# Shaping a nanobody interface with carbonyl reductase

The target is carbonyl reductase [NADPH] 1 from an arthropod; the sequence may represent only one domain.

Target: MAQRVAVVTGSNKGVGFAIVRALCSKFEGDVFLTARNEERGKAAVEKLKSEGLNPKFHLLDIENTESIKSLAGFLKKEYGGLDVLVNNAAIAYKVNIFIV

Starting nanobody: QVQLQESGGGSVQPGGSLTLSCAASGYTDNIILMGWFRQAPGKENEGVAAIVLLDGTTTYADSVKGRFTISRDNAKDTVYLRMNSLKPEDTAIYYCASLTLDPRHGRLDDYWGQGTQVTVSS

Backbone model:
Amino acid sequence: MAQRVAVVTGSNKGVGFAIVRALCSKFEGDVFLTARNEERGKAAVEKLKSEGLNPKFHLLDIENTESIKSLAGFLKKEYGGLDVLVNNAAIAYKVNIFIV
Amino acid sequence: QVQLQESGGGSVQPGGSLTLSCAASGYTDNIILMGWFRQAPGKENEGVAAIVLLDGTTTYADSVKGRFTISRDNAKDTVYLRMNSLKPEDTAIYYCASLTLDPRHGRLDDYWGQGTQVTVSS
């Protein structure tokens, strides 16, 4: 089963959360909601599940190199790779979702 | 492909109001988010406001909160930026941009309009 993966940074609330919701409706593959706080991130996932969507969760603190490496290692192992999706939850010039 | 066409720019006095429009055409079903960016002379491009088209969630730059409102007309694939209480510091070229899921390679790509000038001066 080929699994494509999208990762949205800082996505337990705000625009990042809304992007996860939109991608769950349109993207053929797994969509990861991330947050630096595990409890808030899992709560956000549960809210989207209550809407009939199925995002996945991974911890991510974009200011912490070890957190970034942990996510990258997980994606490499489970999906065959991914650089890093940078979601600028403010207003971004560019946003990239890397798909494996 | 997505094409974006801005309109509504112009000159106003401080405290005035303008509404910008951005009409999207092409593969609009795959647009995730639309937003407004601006570039003043001699300055870097900065984000102003954005809206996620699926659920209407919005975000604003701190410098425009309470004065600017982004909204959408789903039936026409058009977003609007209502700018109130305009200041000389708001003078810039305003660009519409979209974040779009490209079905060919499953990647998010950005598309940009050509810009519309907003000038706020006494």
């Amino acid at each position: 089963m080929a699994q494509r993966v999208a990762v949205v940074t800082g996505s337990n609330k705000g625009v990042g959360f809304a992007i996860v919701r939109a991608l769950c409706s349109k993207f053929e593959g797994d969509v990861f909601l991330t947050a630096r706080n595990e409890e808030r991130g899992k709560a956000a996932v549960e809210k989207l599940k209550s809407e009939g969507l199925n995002p996945k969760f991974h911890l991510l603190d974009i200011e912490n190199t070890e957190s970034i490496k942990s996510l990258a290692g997980f994606l490499k192992k489970e999906y065959g790779g991914l650089d890093v999706l940078v979601n600028n939850a403010a207003i971004a010039y560019k946003v990239n979702i890397f798909i494996v | 492909q997505v094409q974006l066409q801005e309109s509504g720019g112009g000159s106003v006095q401080p405290g005035g109001s303008l509404t910008l429009s951005c009409a999207a055409s092409g593969y609009t079903d795959n647009i995730i988010l639309m937003g407004w960016f601006r570039q003043a002379p001699g300055k870097e491009n900065e984000g102003v406001a954005a809206i996620v088209l699926l659920d209407g969630t919005t975000t604003y730059a701190d410098s425009v909160k309470g004065r600017f409102t982004i909204s959408r007309d789903n039936a026409k694939d058009t977003v609007y930026l209502r700018m109130n209480s305009l200041k000389p510091e708001d003078t810039a070229i305003y660009y519409c941009a979209s974040l779009t899921l490209d079905p060919r390679h499953g990647r998010l790509d950005d598309y940009w309009g050509q810009g519309t000038q907003v000038t706020v001066s006494s």

The site combines a helical stretch of the target with neighboring loops. The nanobody's binding loops CDR1 and CDR2 lie along the helix, while CDR3 reaches target K26, F27, V95 and I97. The nanobody's framework rests against target I91, A92 and Y93.

Residues are numbered sequentially along each chain and belong to the nanobody unless marked as the target's. Each mutant is compared with the working design, the best one so far. All structures and binding outcomes here come from computation, not measurement.

## CDR2 on the helix, CDR3 on the loops

Does T57N with D110N leave affinity intact?

Prediction: No, affinity drops. T57 in CDR2 sits against target V15 and A18, while D110 in CDR3 only grazes target Y93 and K94. Asparagine may suit that nonpolar helix surface less well than threonine, which has a methyl group, but the mutant cannot be placed reliably.

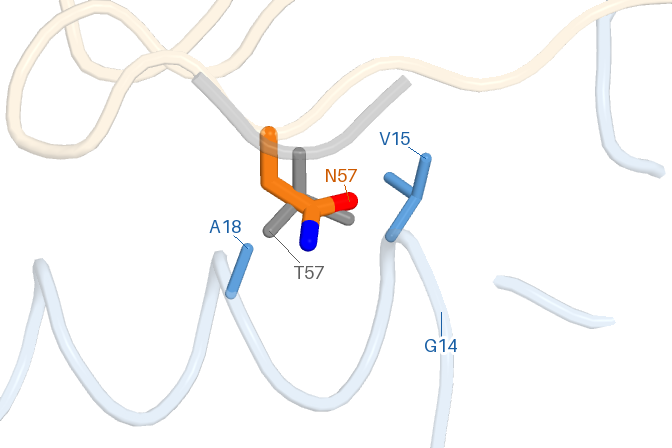
T57N beside target G14, V15 and A18, with the old side chain gray, the new one orange and target residues blue. The close-ups each come from a single predicted structure, whose polar contacts are dashed; only those that persist from model to model count as bonds in the text.

Is D55W with T58I a gain or a loss for binding?

Prediction: Seemingly a large loss. In CDR2, D55 forms a salt bridge with target R21, and T58 brushes target V15. Tryptophan cannot supply the negative charge, a plausible cause, although the mutant's position is uncertain and T58I may contribute.

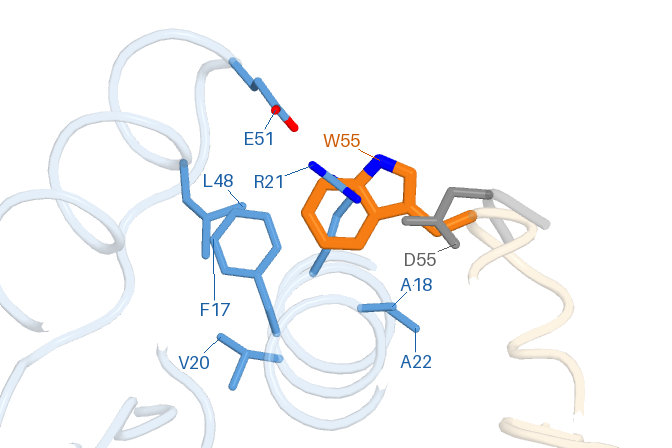
D55W, overlaid on the working design's pose, near target A18, R21 and A22.

Does the mutant with T59V, L99W and R107I at least match the working design?

Prediction: No, it falls far short. T59 in CDR2 contacts target V15 and I91. In CDR3, L99 meets target V95 and R107 skims target I97 and I99. Tryptophan might crowd the loop, but no dependable bound structure emerges to check this.

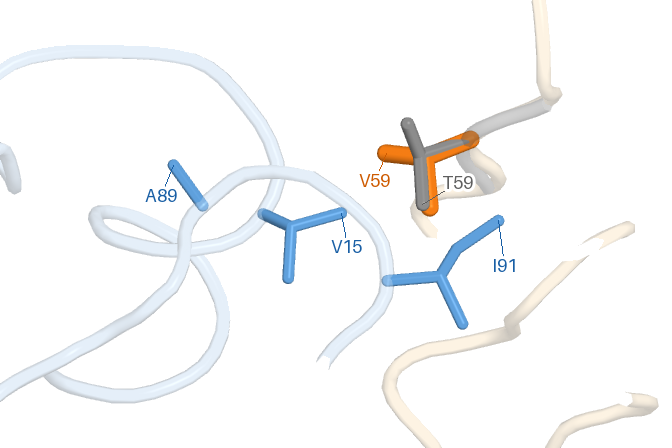
T59V, overlaid on the working design's pose, with target V15, A89 and I91.

Are V52Y, L101Y and D110I together likely to harm binding?

Prediction: Yes, likely very harmful. V52 in CDR2 lies against target A18, L101 in CDR3 against target K26 and F27, and D110 is peripheral. The tyrosines may be too large for these positions, though the new contacts remain unresolved.

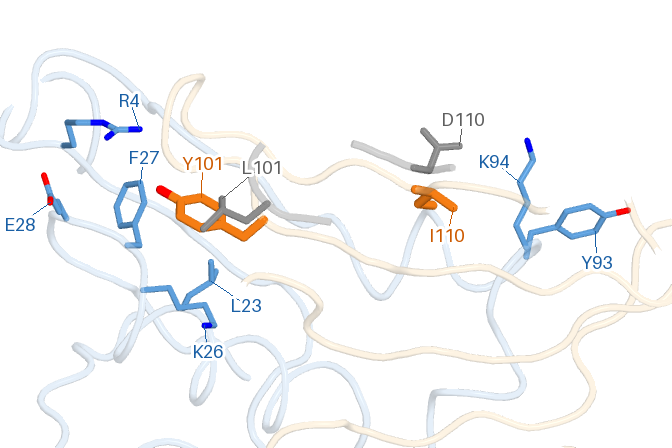
L101Y and D110I with target K26, F27, Y93 and K94.

What do T58Y and G106N do to the interaction?

Prediction: They tighten it. G106 in CDR3 hardly reaches the target, whereas N106 nestles against target F27 and E28, hydrogen-bonds to the latter's backbone and makes a backbone hydrogen bond to target R4. Y58 still only brushes target V15.

Elsewhere, L33 and L99 gain contact with target Y93 and T57 with target G14, while L108 leaves target I97. Asparagine's new bonds seem the likelier explanation, though neither substitution is tested alone. Both enter the working design.

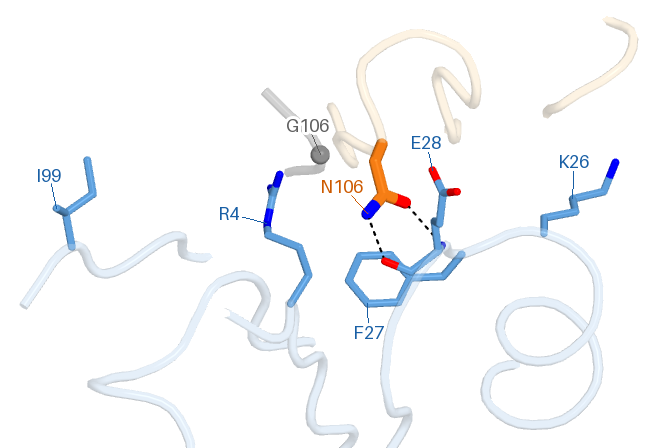
G106N with target R4, F27 and E28.

Are V52H, Y58F and A97L bad news for binding?

Prediction: Yes, binding suffers badly. Histidine puts a polar ring where valine meets target A18, phenylalanine removes Y58's hydroxyl, and leucine enlarges a CDR3 residue close to target Y93. The binding geometry is unclear, but both rings tried at position 52 accompany large losses, suggesting limited room.

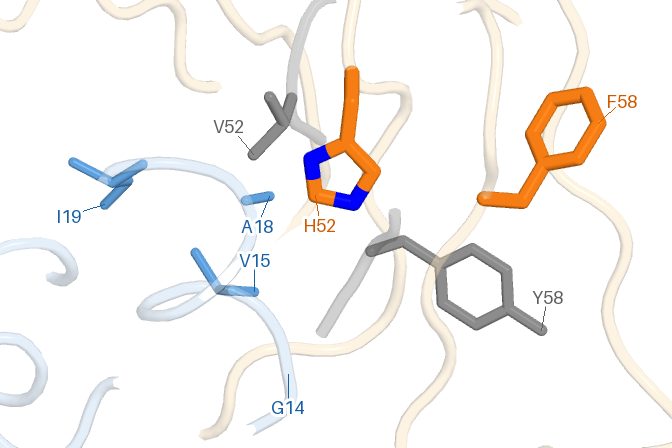
V52H and Y58F with target G14, V15, A18 and I19.

## The helix face and its borders

Do I32M, L54Y and H105K leave affinity intact?

Prediction: No, affinity drops. M32 in CDR1 keeps target A22 and adds target L23. Y54 in CDR2 keeps target R21 and A22 and hydrogen-bonds to target S25, while K105 in CDR3 gains a backbone hydrogen bond to target R4. Framework F37 loses target Y93, which might offset these additions, but the contacts do not clearly explain the drop.

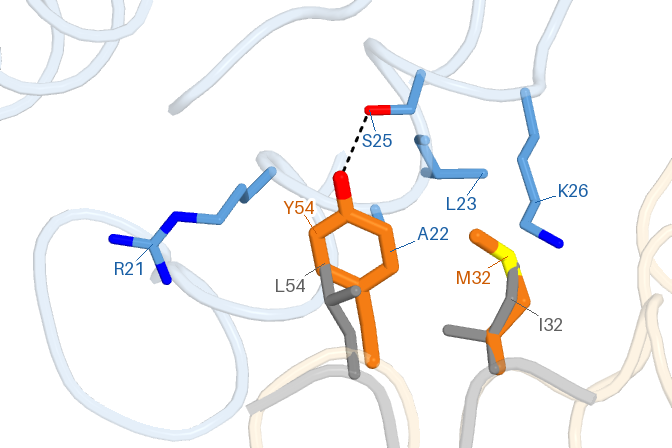
L54Y and I32M with target R21, A22, L23 and S25.

Is the combination of I32V, L99K and L108I a gain or a loss?

Prediction: Seemingly a heavy loss. The original contacts are hydrophobic: I32 with target A22, L99 with target Y93 and V95, and L108 with target L23 and V84. Burying lysine's charge could be costly, although the mutant has no trustworthy placement.

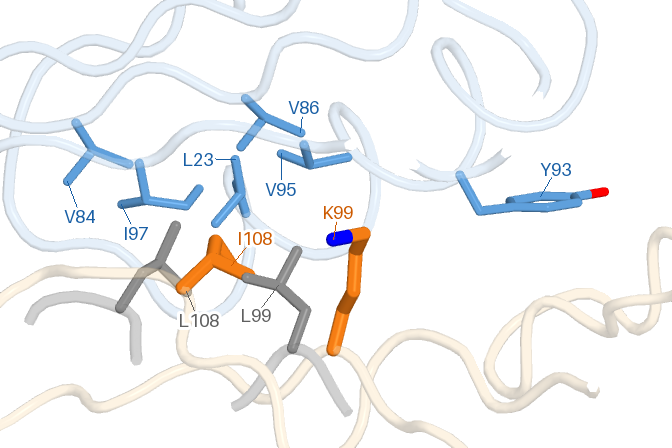
L108I and L99K with target L23, V84, Y93 and V95.

Is the mutant with D55E, Y58T and N106G at least as good as the working design?

Prediction: No, it falls well short. E55 preserves the salt bridge to target R21 and adds contact with target A18, but G106 gives up the hydrogen bonds to target R4 and E28. The nanobody shifts, separating L54 from target R21 and T57 from target G14. Undoing the earlier gain probably matters, and the longer glutamate may too.

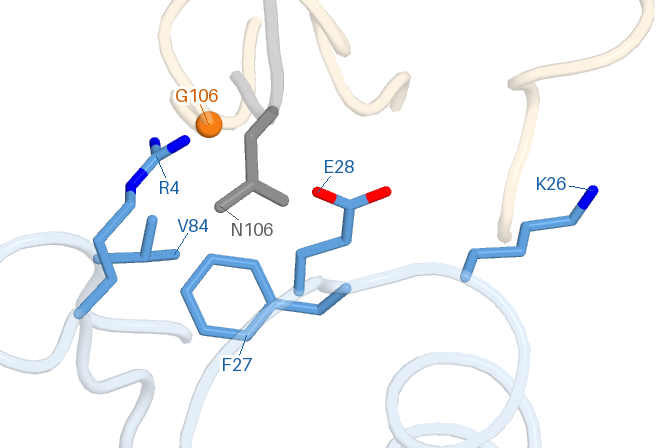
N106G with target R4, F27, E28 and V84.

Is N30R with S98A likely to be harmful?

Prediction: Yes, likely harmful. Position 30 in CDR1 loses its faint contact with target K26, as does position 98 in CDR3 with target Y93. As the nanobody moves, L54 leaves target R21 and A22, L33 trades target Y93 for target A18 and A22, and F37 reaches target V15. Repulsion between arginine and target K26 is one possible cause.

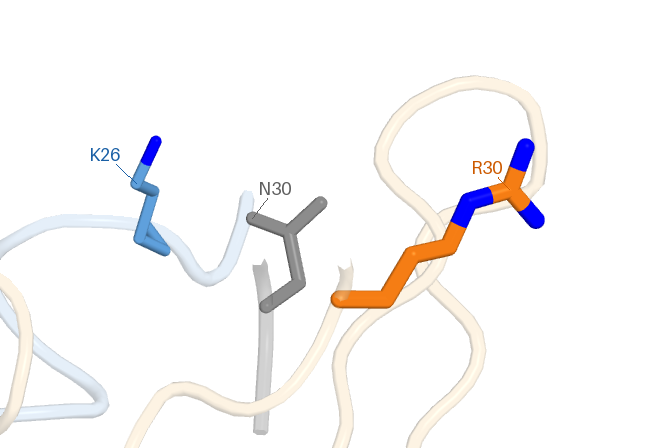
N30R with target K26.

What do D55S and A97P do to the interaction?

Prediction: They loosen it greatly. Serine cannot replace aspartate's salt bridge to target R21, and proline may distort the base of CDR3 near target Y93. Either could be responsible, and the bound arrangement is uncertain.

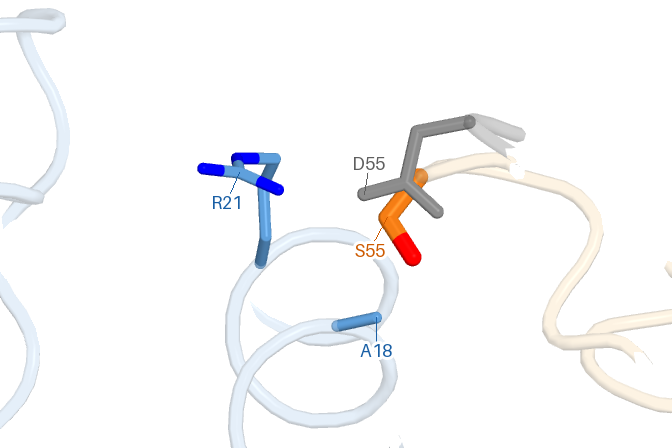
D55S, overlaid on the working design's pose, with target A18 and R21.

Is T57P with L101I bad news for binding?

Prediction: Yes, binding suffers severely. T57 fits against target G14, V15 and A18, and L101 against target K26 and F27. Proline restricts the backbone, while isoleucine branches closer to it than leucine does. Both could disturb the fit, but no convincing complex is available to show how.

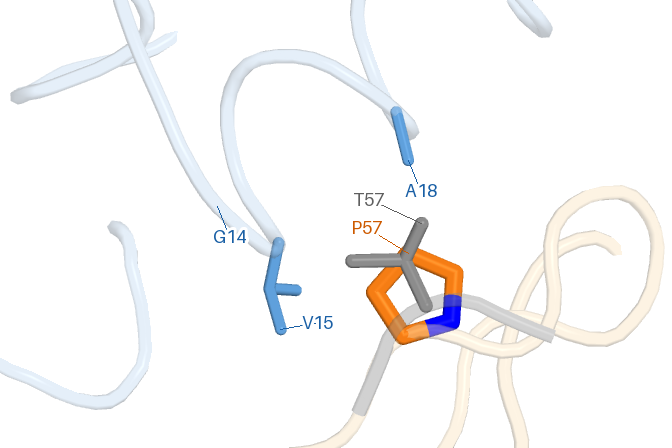
T57P with target G14, V15 and A18.

## The hydrophobic patch and the charged rim

Does A97R with L108Y leave affinity intact?

Prediction: No, affinity drops. R97 gains a hydrogen bond to the backbone of target V95. Y108 keeps target V84 but exchanges target L23 for target V86 and I97. Meanwhile, N106 adds packing against target R4 and L54 loses target R21. The lost helix contacts may outweigh the additions.

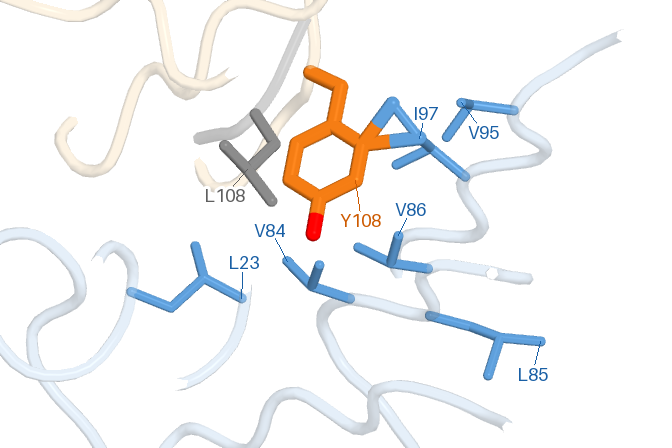
L108Y with target L23, V84, V86 and I97.

Is L54D with H105T a gain or a loss for binding?

Prediction: Seemingly a gain. D54 trades leucine's packing against target R21 and A22 for a salt bridge with target K26. T105, like histidine, only skims target R4. Neighboring aspartates now pair with two positive charges on the helix, which probably explains the gain, though H105T may contribute. Both substitutions are carried forward.

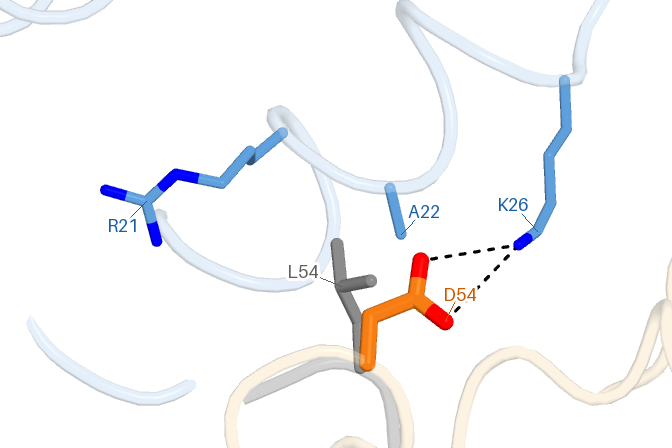
L54D with target R21, A22 and K26.

Does the mutant with N30W, L53M and D109Y measure up to the working design?

Prediction: Yes, and surpasses it. W30 lies against target K26, which asparagine scarcely reaches; a broad aromatic ring can cover lysine's hydrocarbon stem. Positions 53 in CDR2 and 109 in CDR3 make no lasting target contact before or after, but could act indirectly. All three substitutions join the working design.

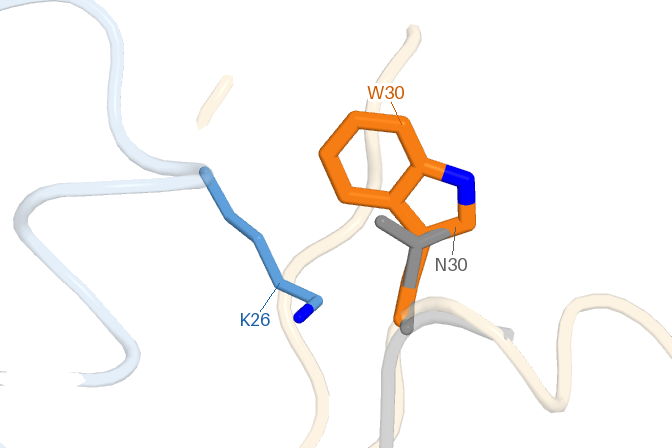
N30W with target K26.

Is Y58T with L101F likely to harm binding?

Prediction: Yes, likely harmful. T58 still grazes target V15, and F101 retains target K26 and F27. Elsewhere, V52 gains target V15 while I32 loses target I19. Such similar contacts leave the loss largely unexplained.

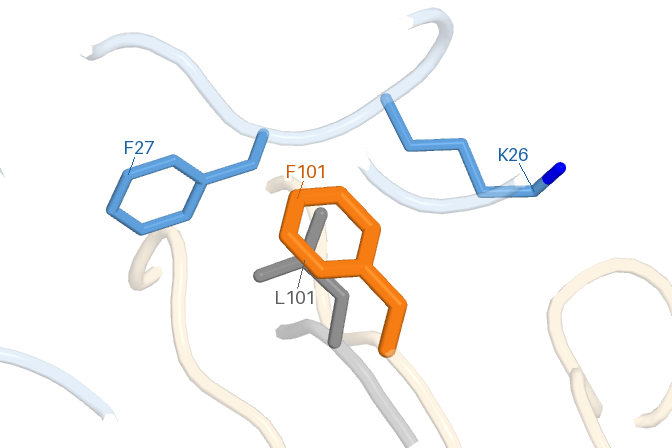
L101F with target K26 and F27.

What do T57D and L108A do to the interaction?

Prediction: They loosen it sharply. D57 keeps target A18 but loses target G14 and V15. A108 meets target V84 and I97 instead of target L23 and V95. D110 gains target V95, and I32 loses target I19. A charge against nonpolar helix residues and a smaller side chain in the hydrophobic patch may both be costly.

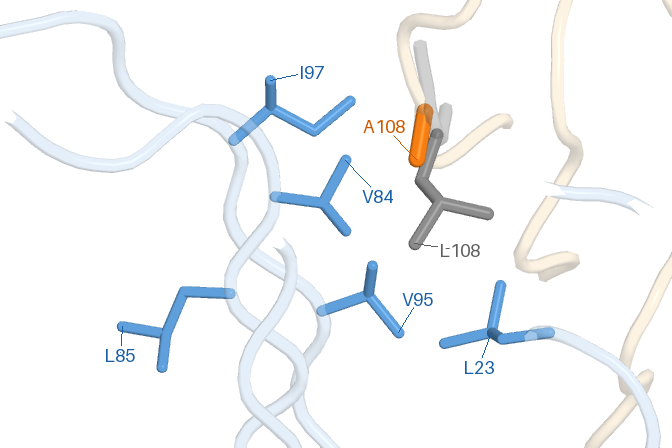
L108A with target L23, V84, V95 and I97.

Are Y58G, L99F and R107Y bad news for binding?

Prediction: Yes, binding suffers. G58 loses touch with target V15, F99 moves from target V95 to target I97, and Y107 keeps arginine's contact with target I99. I32, L33 and L108 lose target I19, Y93 and L23, respectively, suggesting poorer packing beyond the substituted positions.

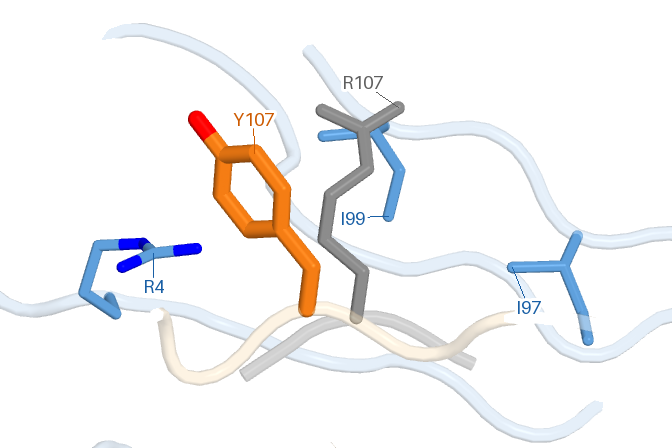
R107Y with target R4, I97 and I99.

## The whole interface

The best design overall carries N30W, L53M, L54D, T58Y, H105T, G106N and D109Y. It is predicted to bind far better than the starting nanobody, with moderate confidence in the modelled interface.

Final nanobody: QVQLQESGGGSVQPGGSLTLSCAASGYTDWIILMGWFRQAPGKENEGVAAIVMDDGTYTYADSVKGRFTISRDNAKDTVYLRMNSLKPEDTAIYYCASLTLDPRTNRLYDYWGQGTQVTVSS

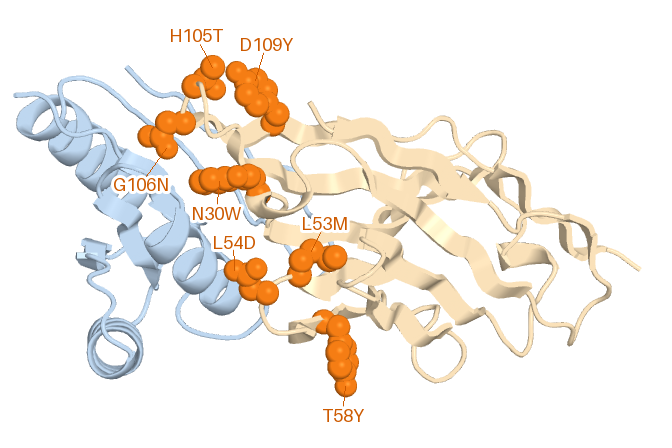
The final complex, with the target pale blue, the nanobody pale orange and side chains that differ from the start as orange spheres.

Because every mutant combines substitutions, preferences at single positions are inferences. The predictions favor a hydrophobic center: I32 and L33 around target I19, compact V52 and T57 against target A18, and T59 between target V15 and I91. Framework F37 and A61 cover target Y93 and I91. Leucines at 99, 101 and 108 appear to suit the surface formed by target L23, F27 and V95.

At the rim, the predictions favor aspartates at 54 and 55 opposite target K26 and R21, tryptophan at 30 against target K26, and asparagine at 106 to hydrogen-bond with the backbone of target E28. Tyrosine at 58 also accompanies the better designs, although its contacts do not explain why.

They argue against rings at 52, removing the charge at 55, replacing T57, enlarging or constraining A97, placing arginine at 30, and exchanging the CDR3 leucines, even for other hydrophobic residues. Extra contacts alone do not ensure better predicted binding: the favored designs add complementary contacts at the rim while keeping the central side chains.